# Nanobody substitutions against a Chitinophaga HPt domain

The nanobody covered a mostly helical surface of an HPt domain-containing protein from Chitinophaga, where an acidic edge lay beside a patch of aliphatic and aromatic side chains. Every structure and binding outcome here came from computation rather than experiment.

Target sequence: MNQDPVFEFSEYFDNTFLLELYQNDIDYALDIFEITLSHYPTVLAELQVSVLENNWEEAILFAHRLKSGIRGLGFTQQANKLGHLHKLITIENAKDTPVINKLCHEIQFSLLSAIPIVRNEMNRMRLYLGMH

Starting nanobody: QVQLVESGGGLVQPGGSLRLSCAASGSGVSIAAAGWYRQAPGEQRESVASMNSKGRTKYADSVKGRFTISRDNAKNTVALQMNSLKPEDTAVYYCHAFISSDGYWGFYWGQGTQVTVSS

Computed backbone of the complex, before any changes:
Amino acid sequence: MNQDPVFEFSEYFDNTFLLELYQNDIDYALDIFEITLSHYPTVLAELQVSVLENNWEEAILFAHRLKSGIRGLGFTQQANKLGHLHKLITIENAKDTPVINKLCHEIQFSLLSAIPIVRNEMNRMRLYLGMH
Amino acid sequence: QVQLVESGGGLVQPGGSLRLSCAASGSGVSIAAAGWYRQAPGEQRESVASMNSKGRTKYADSVKGRFTISRDNAKNTVALQMNSLKPEDTAVYYCHAFISSDGYWGFYWGQGTQVTVSS
């Protein structure tokens, strides 16, 4: 007997986490991906500027906001790096500015590089739903 | 900080109705999308109903025609009207919401509310 096809998120994403979160409600997942992509590049830019200017109060805000927002994409590794960045600024009182700058650059490169990957995943979801 | 608080659970006889409510606490908080999940003892958590940011709804097959998800933007709440309840609907029900506002955005879970359908 035929099985209904089940959407699988591509290997870049934390598929186990996303399957638990969305449970094959791909219309809902697509909506969340759309909202998140519309926001995270701007928040990422704001984080970068805040860190470059040593504006630690704003950097904490944007790091937290970015971490909270990208969980819906299953970006577990990037969320962990944002948590580490937050810890370096708060608990360690921004003592090691070169380490903070390096980590922020790594996060920025990773998340900017992910933008086309997110767009492609959204297209895969649209095809699954029968949208063009 | 943002918290989701469920209410409206309880004990009801088969064929009865309950209305669950989920309120987002916090100044300036907006629920963009939301869903209701349930978990019975010894089972995996399952999606029951969802509403995306455009108001499109989806229901598990087991609840179609009996449950209705709705949103009140003025009160910043999401509700689940549950009619024609069956013993199989017995579970802890969780609100799950995507918050989109200036200070907060991301996924949040409620603590859960017990629904028991029994004579």
């Amino acid at each position: 007997m035929n099985q209904d096809p089940v959407f699988e998120f591509s290997e870049y994403f934390d598929n186990t986490f996303l399957l638990e979160l969305y449970q094959n409600d791909i219309d809902y997942a697509l909506d969340i991906f759309e909202i998140t992509l519309s926001h995270y590049p701007t928040v990422l830019a704001e984080l970068q500027v805040s860190v470059l200017e040593n504006n630690w109060e704003e950097a904490i805000l944007f790091a937290h906001r970015l971490k909270s927002g990208i969980r819906g994409l299953g970006f577990t590794q990037q969320a962990n790096k944002l948590g580490h960045l937050h810890k370096l600024i708060t608990i360690e009182n921004a003592k090691d500015t070169p380490v903070i700058n390096k980590l922020c650059h790594e996060i920025q490169f990773s998340l900017l590089s992910a933008i086309p990957i997110v767009r492609n995943e959204m297209n895969r979801m649209r095809l699954y739903l029968g949208m063009h | 900080q943002v918290q989701l608080v469920e209410s409206g659970g309880g004990l009801v006889q088969p064929g009865g109705s309950l209305r669950l409510s989920c309120a987002a606490s916090g100044s300036g908080v907006s629920i963009a999308a939301a869903g209701w999940y349930r978990q019975a003892p010894g089972e995996q958590r399952e999606s029951v109903a969802s509403m995306n940011s455009k108001g499109r709804t989806k229901y598990a097959d087991s609840v179609k025609g009996r449950f209705t998800i709705s949103r009140d933007n003025a009160k910043n709440t999401v509700a689940l009207q549950m009619n024609s309840l069956k013993p199989e609907d017995t579970a802890v029900y969780y609100c799950h919401a995507f918050i989109s506002s200036d200070g907060y955005w991301g996924f949040y879970w409620g603590q859960g509310t017990q629904v028991t359908v029994s004579s």

Numbering runs sequentially along each chain, without an antibody scheme. Substitutions are always in the binder, and target residues are labelled as such. Each step was compared with the parent, the best design up to that point.

## 1. K54M

We'd call K54M a clear loser for predicted binding. In CDR2, K54 had formed salt bridges with target D31 and E34, whereas methionine made no lasting contact. Losing a positive charge beside these acids probably explained the large drop.

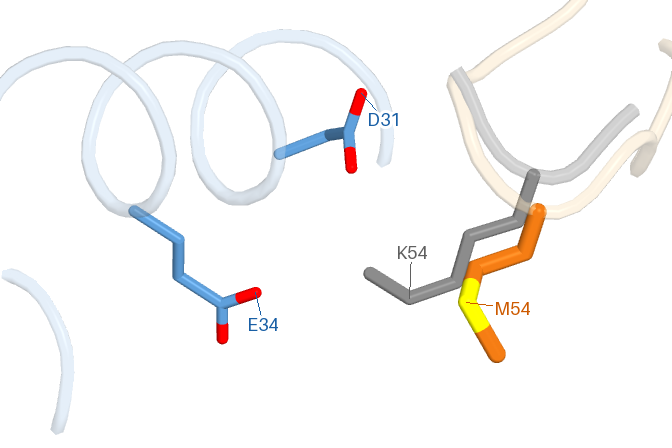
K54M beside target D31 and E34, with the old side chain gray, the new one orange and target residues blue. Here and below, any dashes link polar atoms that lie close in one sampled model; only those that persist from model to model count as bonds in the text.

## 2. A33V/N52V

With A33V/N52V, engagement was predicted to be severely impaired. A33 in CDR1 had rested against target Y28, while N52 in CDR2 hydrogen-bonded to target D27 and touched D31. The variant could not be placed reliably, so crowding and the loss of a polar side chain remained only possible causes.

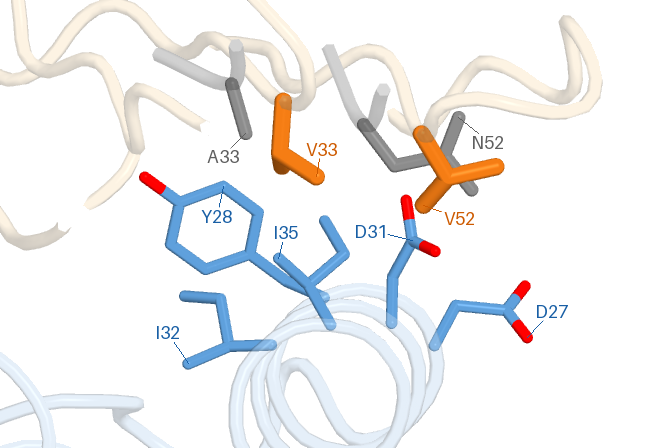
A33V/N52V with target D27, Y28, D31, I32 and I35.

## 3. I99V/W105F

For I99V/W105F, we expected stronger binding than the parent's, and both substitutions were kept. In CDR3, F105 retained tryptophan's packing on target T36, H39, Y40 and G69, gave up R65, and added hydrogen bonds involving backbone to S68 and G69. Position 99 made no stable contact either way. The smaller ring may have seated better, though it was not tested alone.

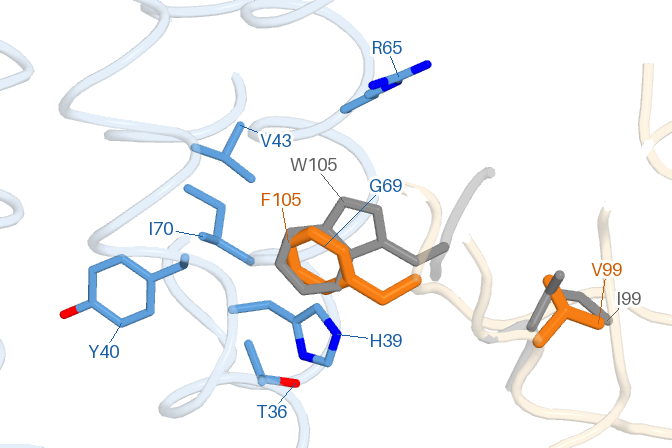
I99V/W105F with target T36, H39, Y40, R65 and G69.

## 4. F105W/G106A

Against the parent, F105W/G106A likely lost on binding. Tryptophan reached target I35 but lacked the hydrogen bonds to S68 and G69, and binder F107 left target Y28. Position 106 only grazed target S68 in either form. This fitted a preference for the smaller ring, although alanine could also have constrained the loop.

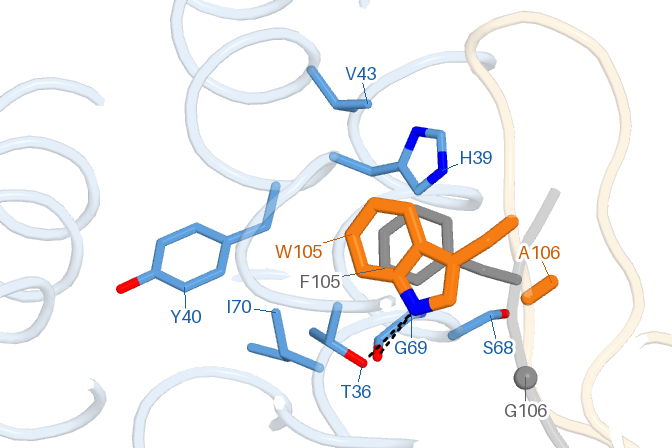
F105W/G106A with target T36, H39, Y40, S68 and G69.

## 5. G103R

We'd call G103R neutral for predicted binding, and it was not adopted. Glycine had brushed target R65, and arginine only skimmed L61 and R65. New hydrogen bonds elsewhere, to target Q23 and N24, brought no evident benefit.

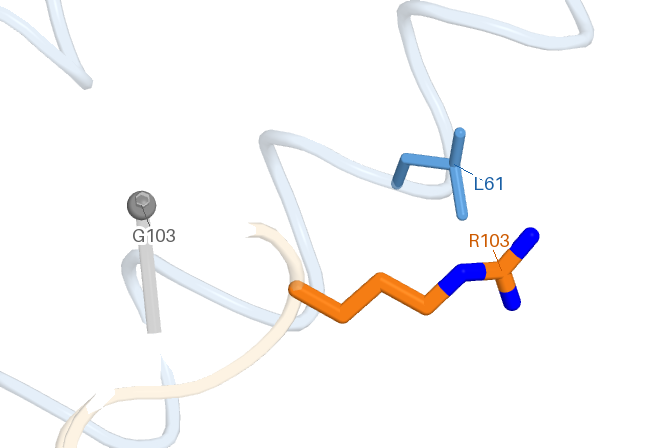
G103R near target L61, with the old binder laid onto the new pose.

## 6. M51L/N52Y

With M51L/N52Y, modelled engagement was badly impaired. Leucine lost methionine's faint contact with target Y28. Tyrosine traded asparagine's contacts with target D27 and D31 for a hydrogen bond to D25 and packing on Y28, and binder K54 lost its bridge to target D31. The bulky ring may have disturbed CDR2's polar network.

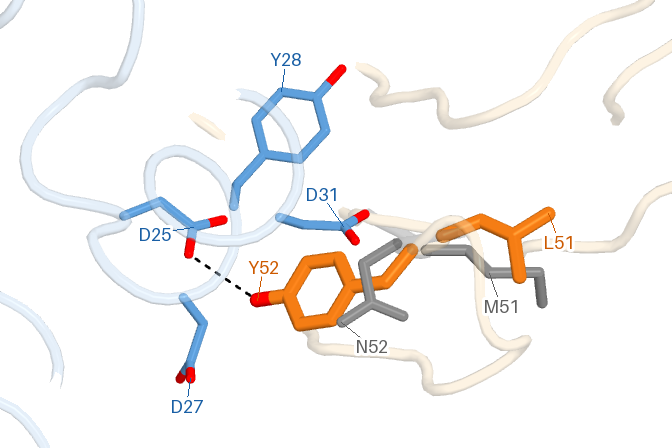
M51L/N52Y with target D25, D27, Y28 and D31.

## 7. A32P/F105M

For A32P/F105M, we expected far weaker binding than the parent's. Proline in CDR1 pressed more closely on target I35. Methionine kept target H39 and the backbone bond to G69 but lost T36, Y40 and S68. A flexible chain probably covered this patch less well than a ring, though proline may have contributed.

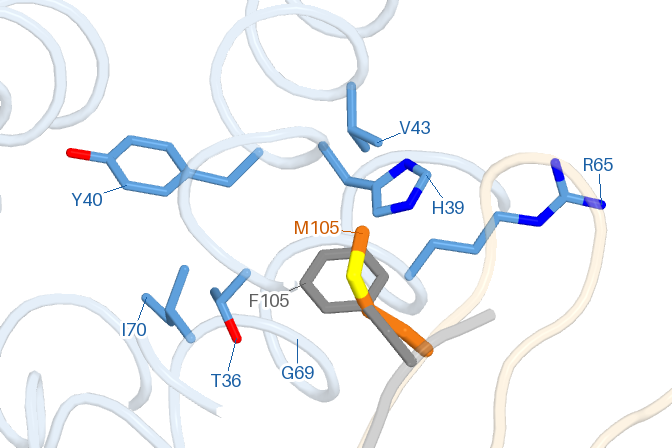
F105M with target T36, H39, Y40, V43 and G69.

## 8. K58N/G103S

Against the parent, K58N/G103S likely won on binding, and it became the new parent. Where lysine had scarcely reached target D25, N58 in CDR2 packed against it and formed a hydrogen bond. S103 added a backbone-mediated bond to target R65, and framework Y37 regained one to target L21. These gains plausibly outweighed contacts lost by binder A33 and F105, but neither substitution was isolated.

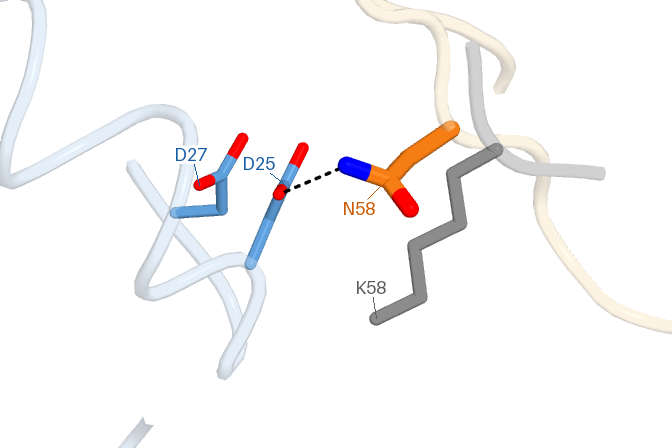
K58N with target D25 and D27.

## 9. N52K/S53P

We'd call N52K/S53P a loser for predicted binding. Lysine lay against target D25 and Y28 without asparagine's bond to D27. Proline, which has neither a hydroxyl nor a backbone NH, touched target Y28 and D31 but lost both of serine's bonds to D31. Packing seemed a poor replacement for hydrogen bonding here.

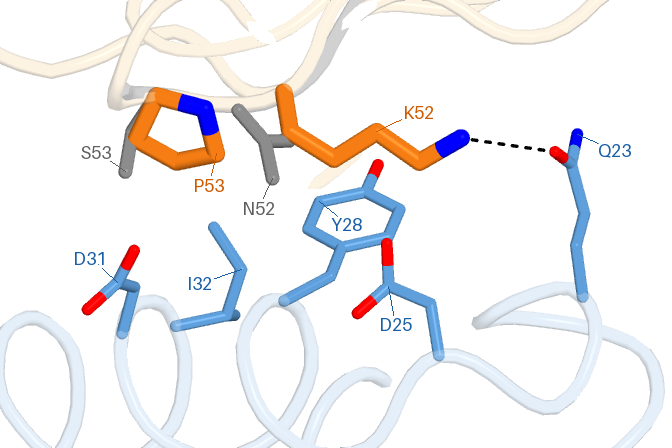
N52K/S53P with target D25, Y28 and D31, with the old binder laid onto the new pose.

## 10. F105I

With F105I, engagement was expected to be impaired. Phenylalanine had contacted target H39, Y40, V43, L66 and G69, while isoleucine reached only I35. Binder F98 also left target I35 and T36. This single substitution suggested that hydrophobicity was insufficient without the ring's reach and shape.

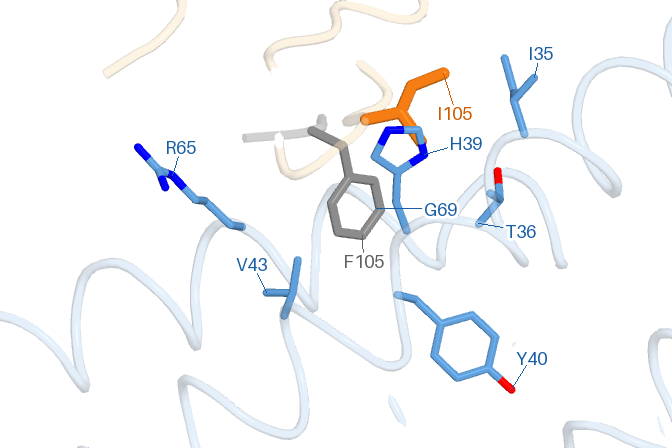
F105I with target I35, H39, Y40, V43 and G69.

## 11. S53Y/S100G

For S53Y/S100G, we expected much weaker binding than the parent's. S53 had hydrogen-bonded to target D31, and S100 in CDR3 had only brushed target H39. No trustworthy pose emerged, so contacts could not show whether tyrosine's bulk or glycine's flexibility was responsible.

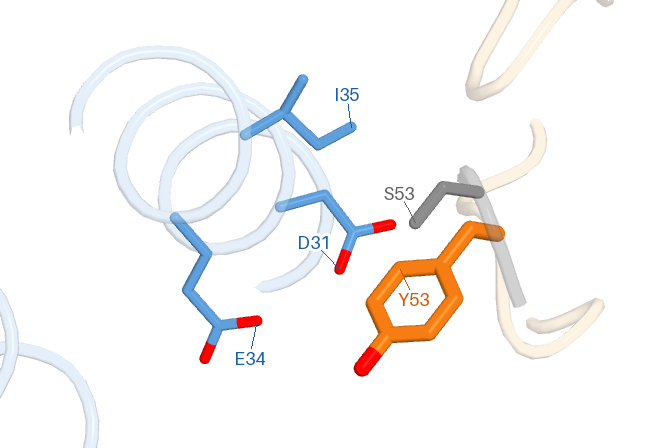
S53Y with target D31, E34 and I35.

## 12. F98M

Against the parent, F98M likely won on binding, and it was carried forward. This CDR3 position shifted from target I35 and T36 to I32 and I35, while binder F105 picked up target T36 and let go of L66. Flexible methionine perhaps fitted the two isoleucines while leaving room for the neighbouring ring. The gain came despite binder K54 losing its bridge to target E34.

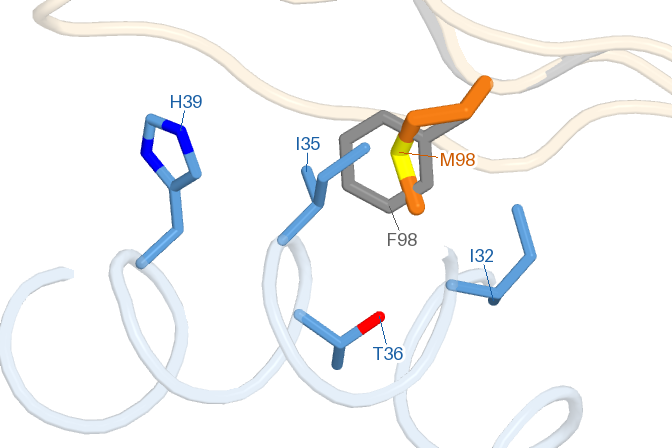
F98M with target I32, I35, T36 and H39.

## 13. S103G/Y104W

We'd call S103G/Y104W a loser for predicted binding. Position 103 exchanged one marginal contact for another, target R65 for H39, and tryptophan lay against target R65 as tyrosine had. The contacts did not explain the decline.

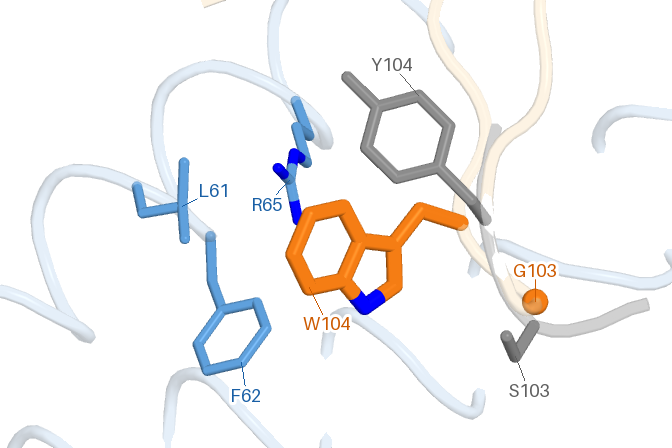
S103G/Y104W with target L61, F62 and R65.

## 14. A32Y/F105Q

With A32Y/F105Q, predicted engagement was sharply impaired. Tyrosine lost alanine's slight contact with target I35. Glutamine touched target I35 and hydrogen-bonded to H39, but abandoned T36, Y40, V43 and G69. A polar amide probably could not replace the ring's packing, though Y32 may have shared the blame.

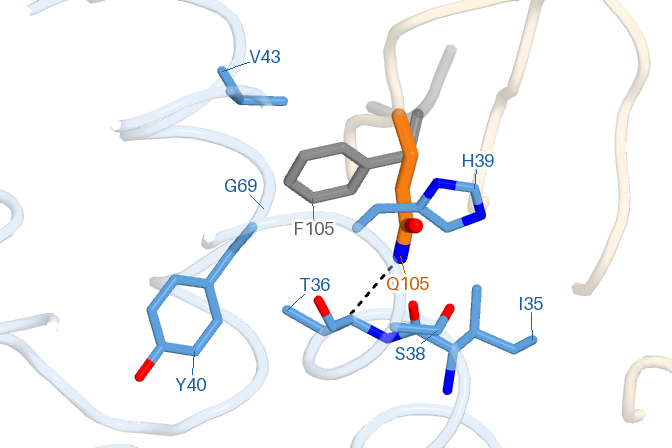
F105Q with target I35, T36, H39, Y40 and V43.

## 15. N58D/Y108M

For N58D/Y108M, we expected weaker binding than the parent's. Aspartate still touched target D25 but set one negative charge beside another. In CDR3, methionine lost tyrosine's packing on target H64 and S68. Either repulsion or lost packing could have accounted for the result.

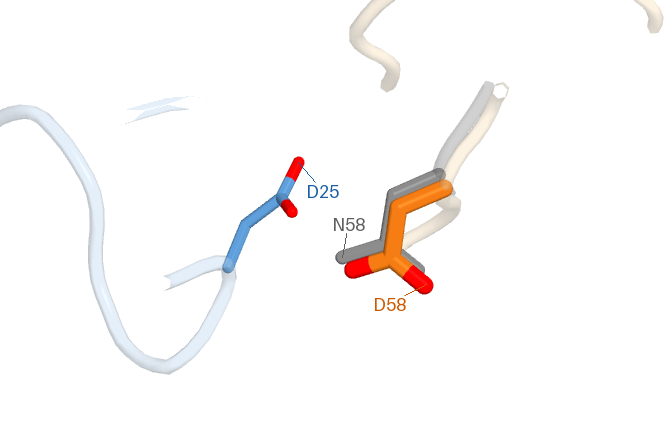
N58D with target D25.

## 16. D102Y

Against the parent, D102Y likely tied on binding, so aspartate stayed. Both side chains only grazed target H39, suggesting that this CDR3 position lay too far out for its chemistry to matter much.

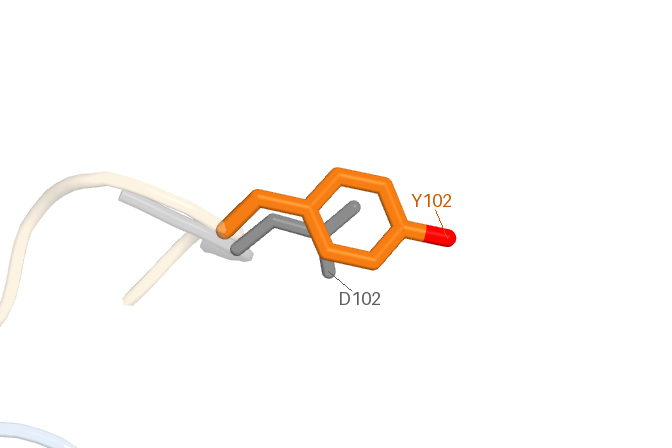
D102Y, with no target residue close enough to be drawn.

## 17. N58R/G106F

We'd call N58R/G106F a loser for predicted binding. Arginine touched target D25 as asparagine had, with no salt bridge, and phenylalanine only skimmed target S68, like glycine. The contacts offered no explanation, although both variants that replaced G106 did worse, hinting that the loop favored glycine.

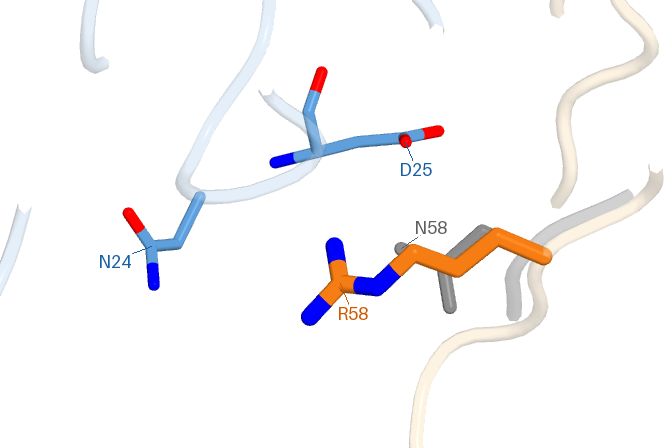
N58R with target N24 and D25.

## 18. D102N/F105K

With D102N/F105K, modelled engagement was heavily impaired. N102 lost a marginal contact with target H39, and lysine reached only target I35 and H39. Binder F107, Y108 and W109 also lost contacts with target S68, H64 and L21, respectively. Putting a charge in place of the ring probably unsettled this stretch, though the substitutions were not separated.

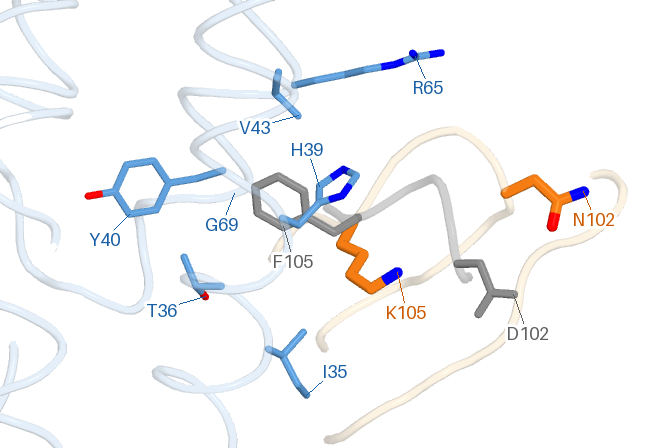
D102N/F105K with target I35, T36, H39, Y40 and V43.

## What the predictions favored

The best design came from step 12 and carried K58N/F98M/I99V/G103S/W105F. Its predicted binding was far better than the starting design's, with a confidently modelled interface.

Final nanobody: QVQLVESGGGLVQPGGSLRLSCAASGSGVSIAAAGWYRQAPGEQRESVASMNSKGRTNYADSVKGRFTISRDNAKNTVALQMNSLKPEDTAVYYCHAMVSSDSYFGFYWGQGTQVTVSS

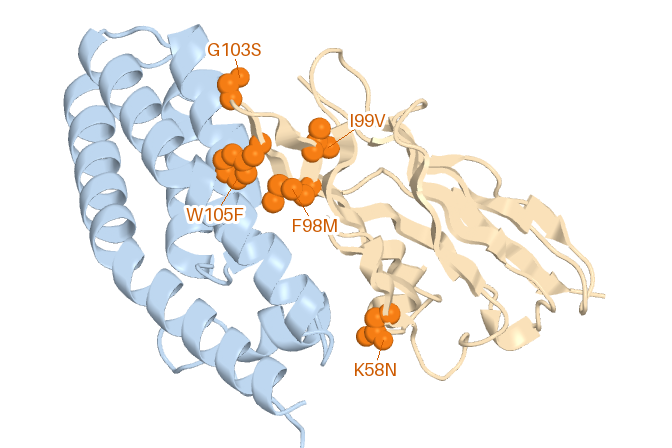
The final complex, with the target pale blue, the binder pale orange and side chains that differ from the start as orange spheres.

On the hydrophobic patch, the predictions favored phenylalanine at binder position 105, against target T36, H39, Y40, V43 and G69, and methionine at 98, against target I32 and I35. Binder aromatics Y104, F107, Y108 and W109 supplied further packing.

Along the acidic edge, they favored small polar side chains in CDR2: S50 and N58 at target D25, N52 at target D27, and S53 at target D31. Binder R56 bridged to target D27, and lysine was strongly preferred over methionine at 54, although its salt bridges did not persist in the final model.

Changes to avoid, by these predictions, were non-aromatic residues at 105, removal of the charge at 54, and replacement of N52, S53 or G106. An acid facing target D25 was also suspect. Much of that evidence came from paired substitutions, so the firmest lessons concerned K54, M98 and F105.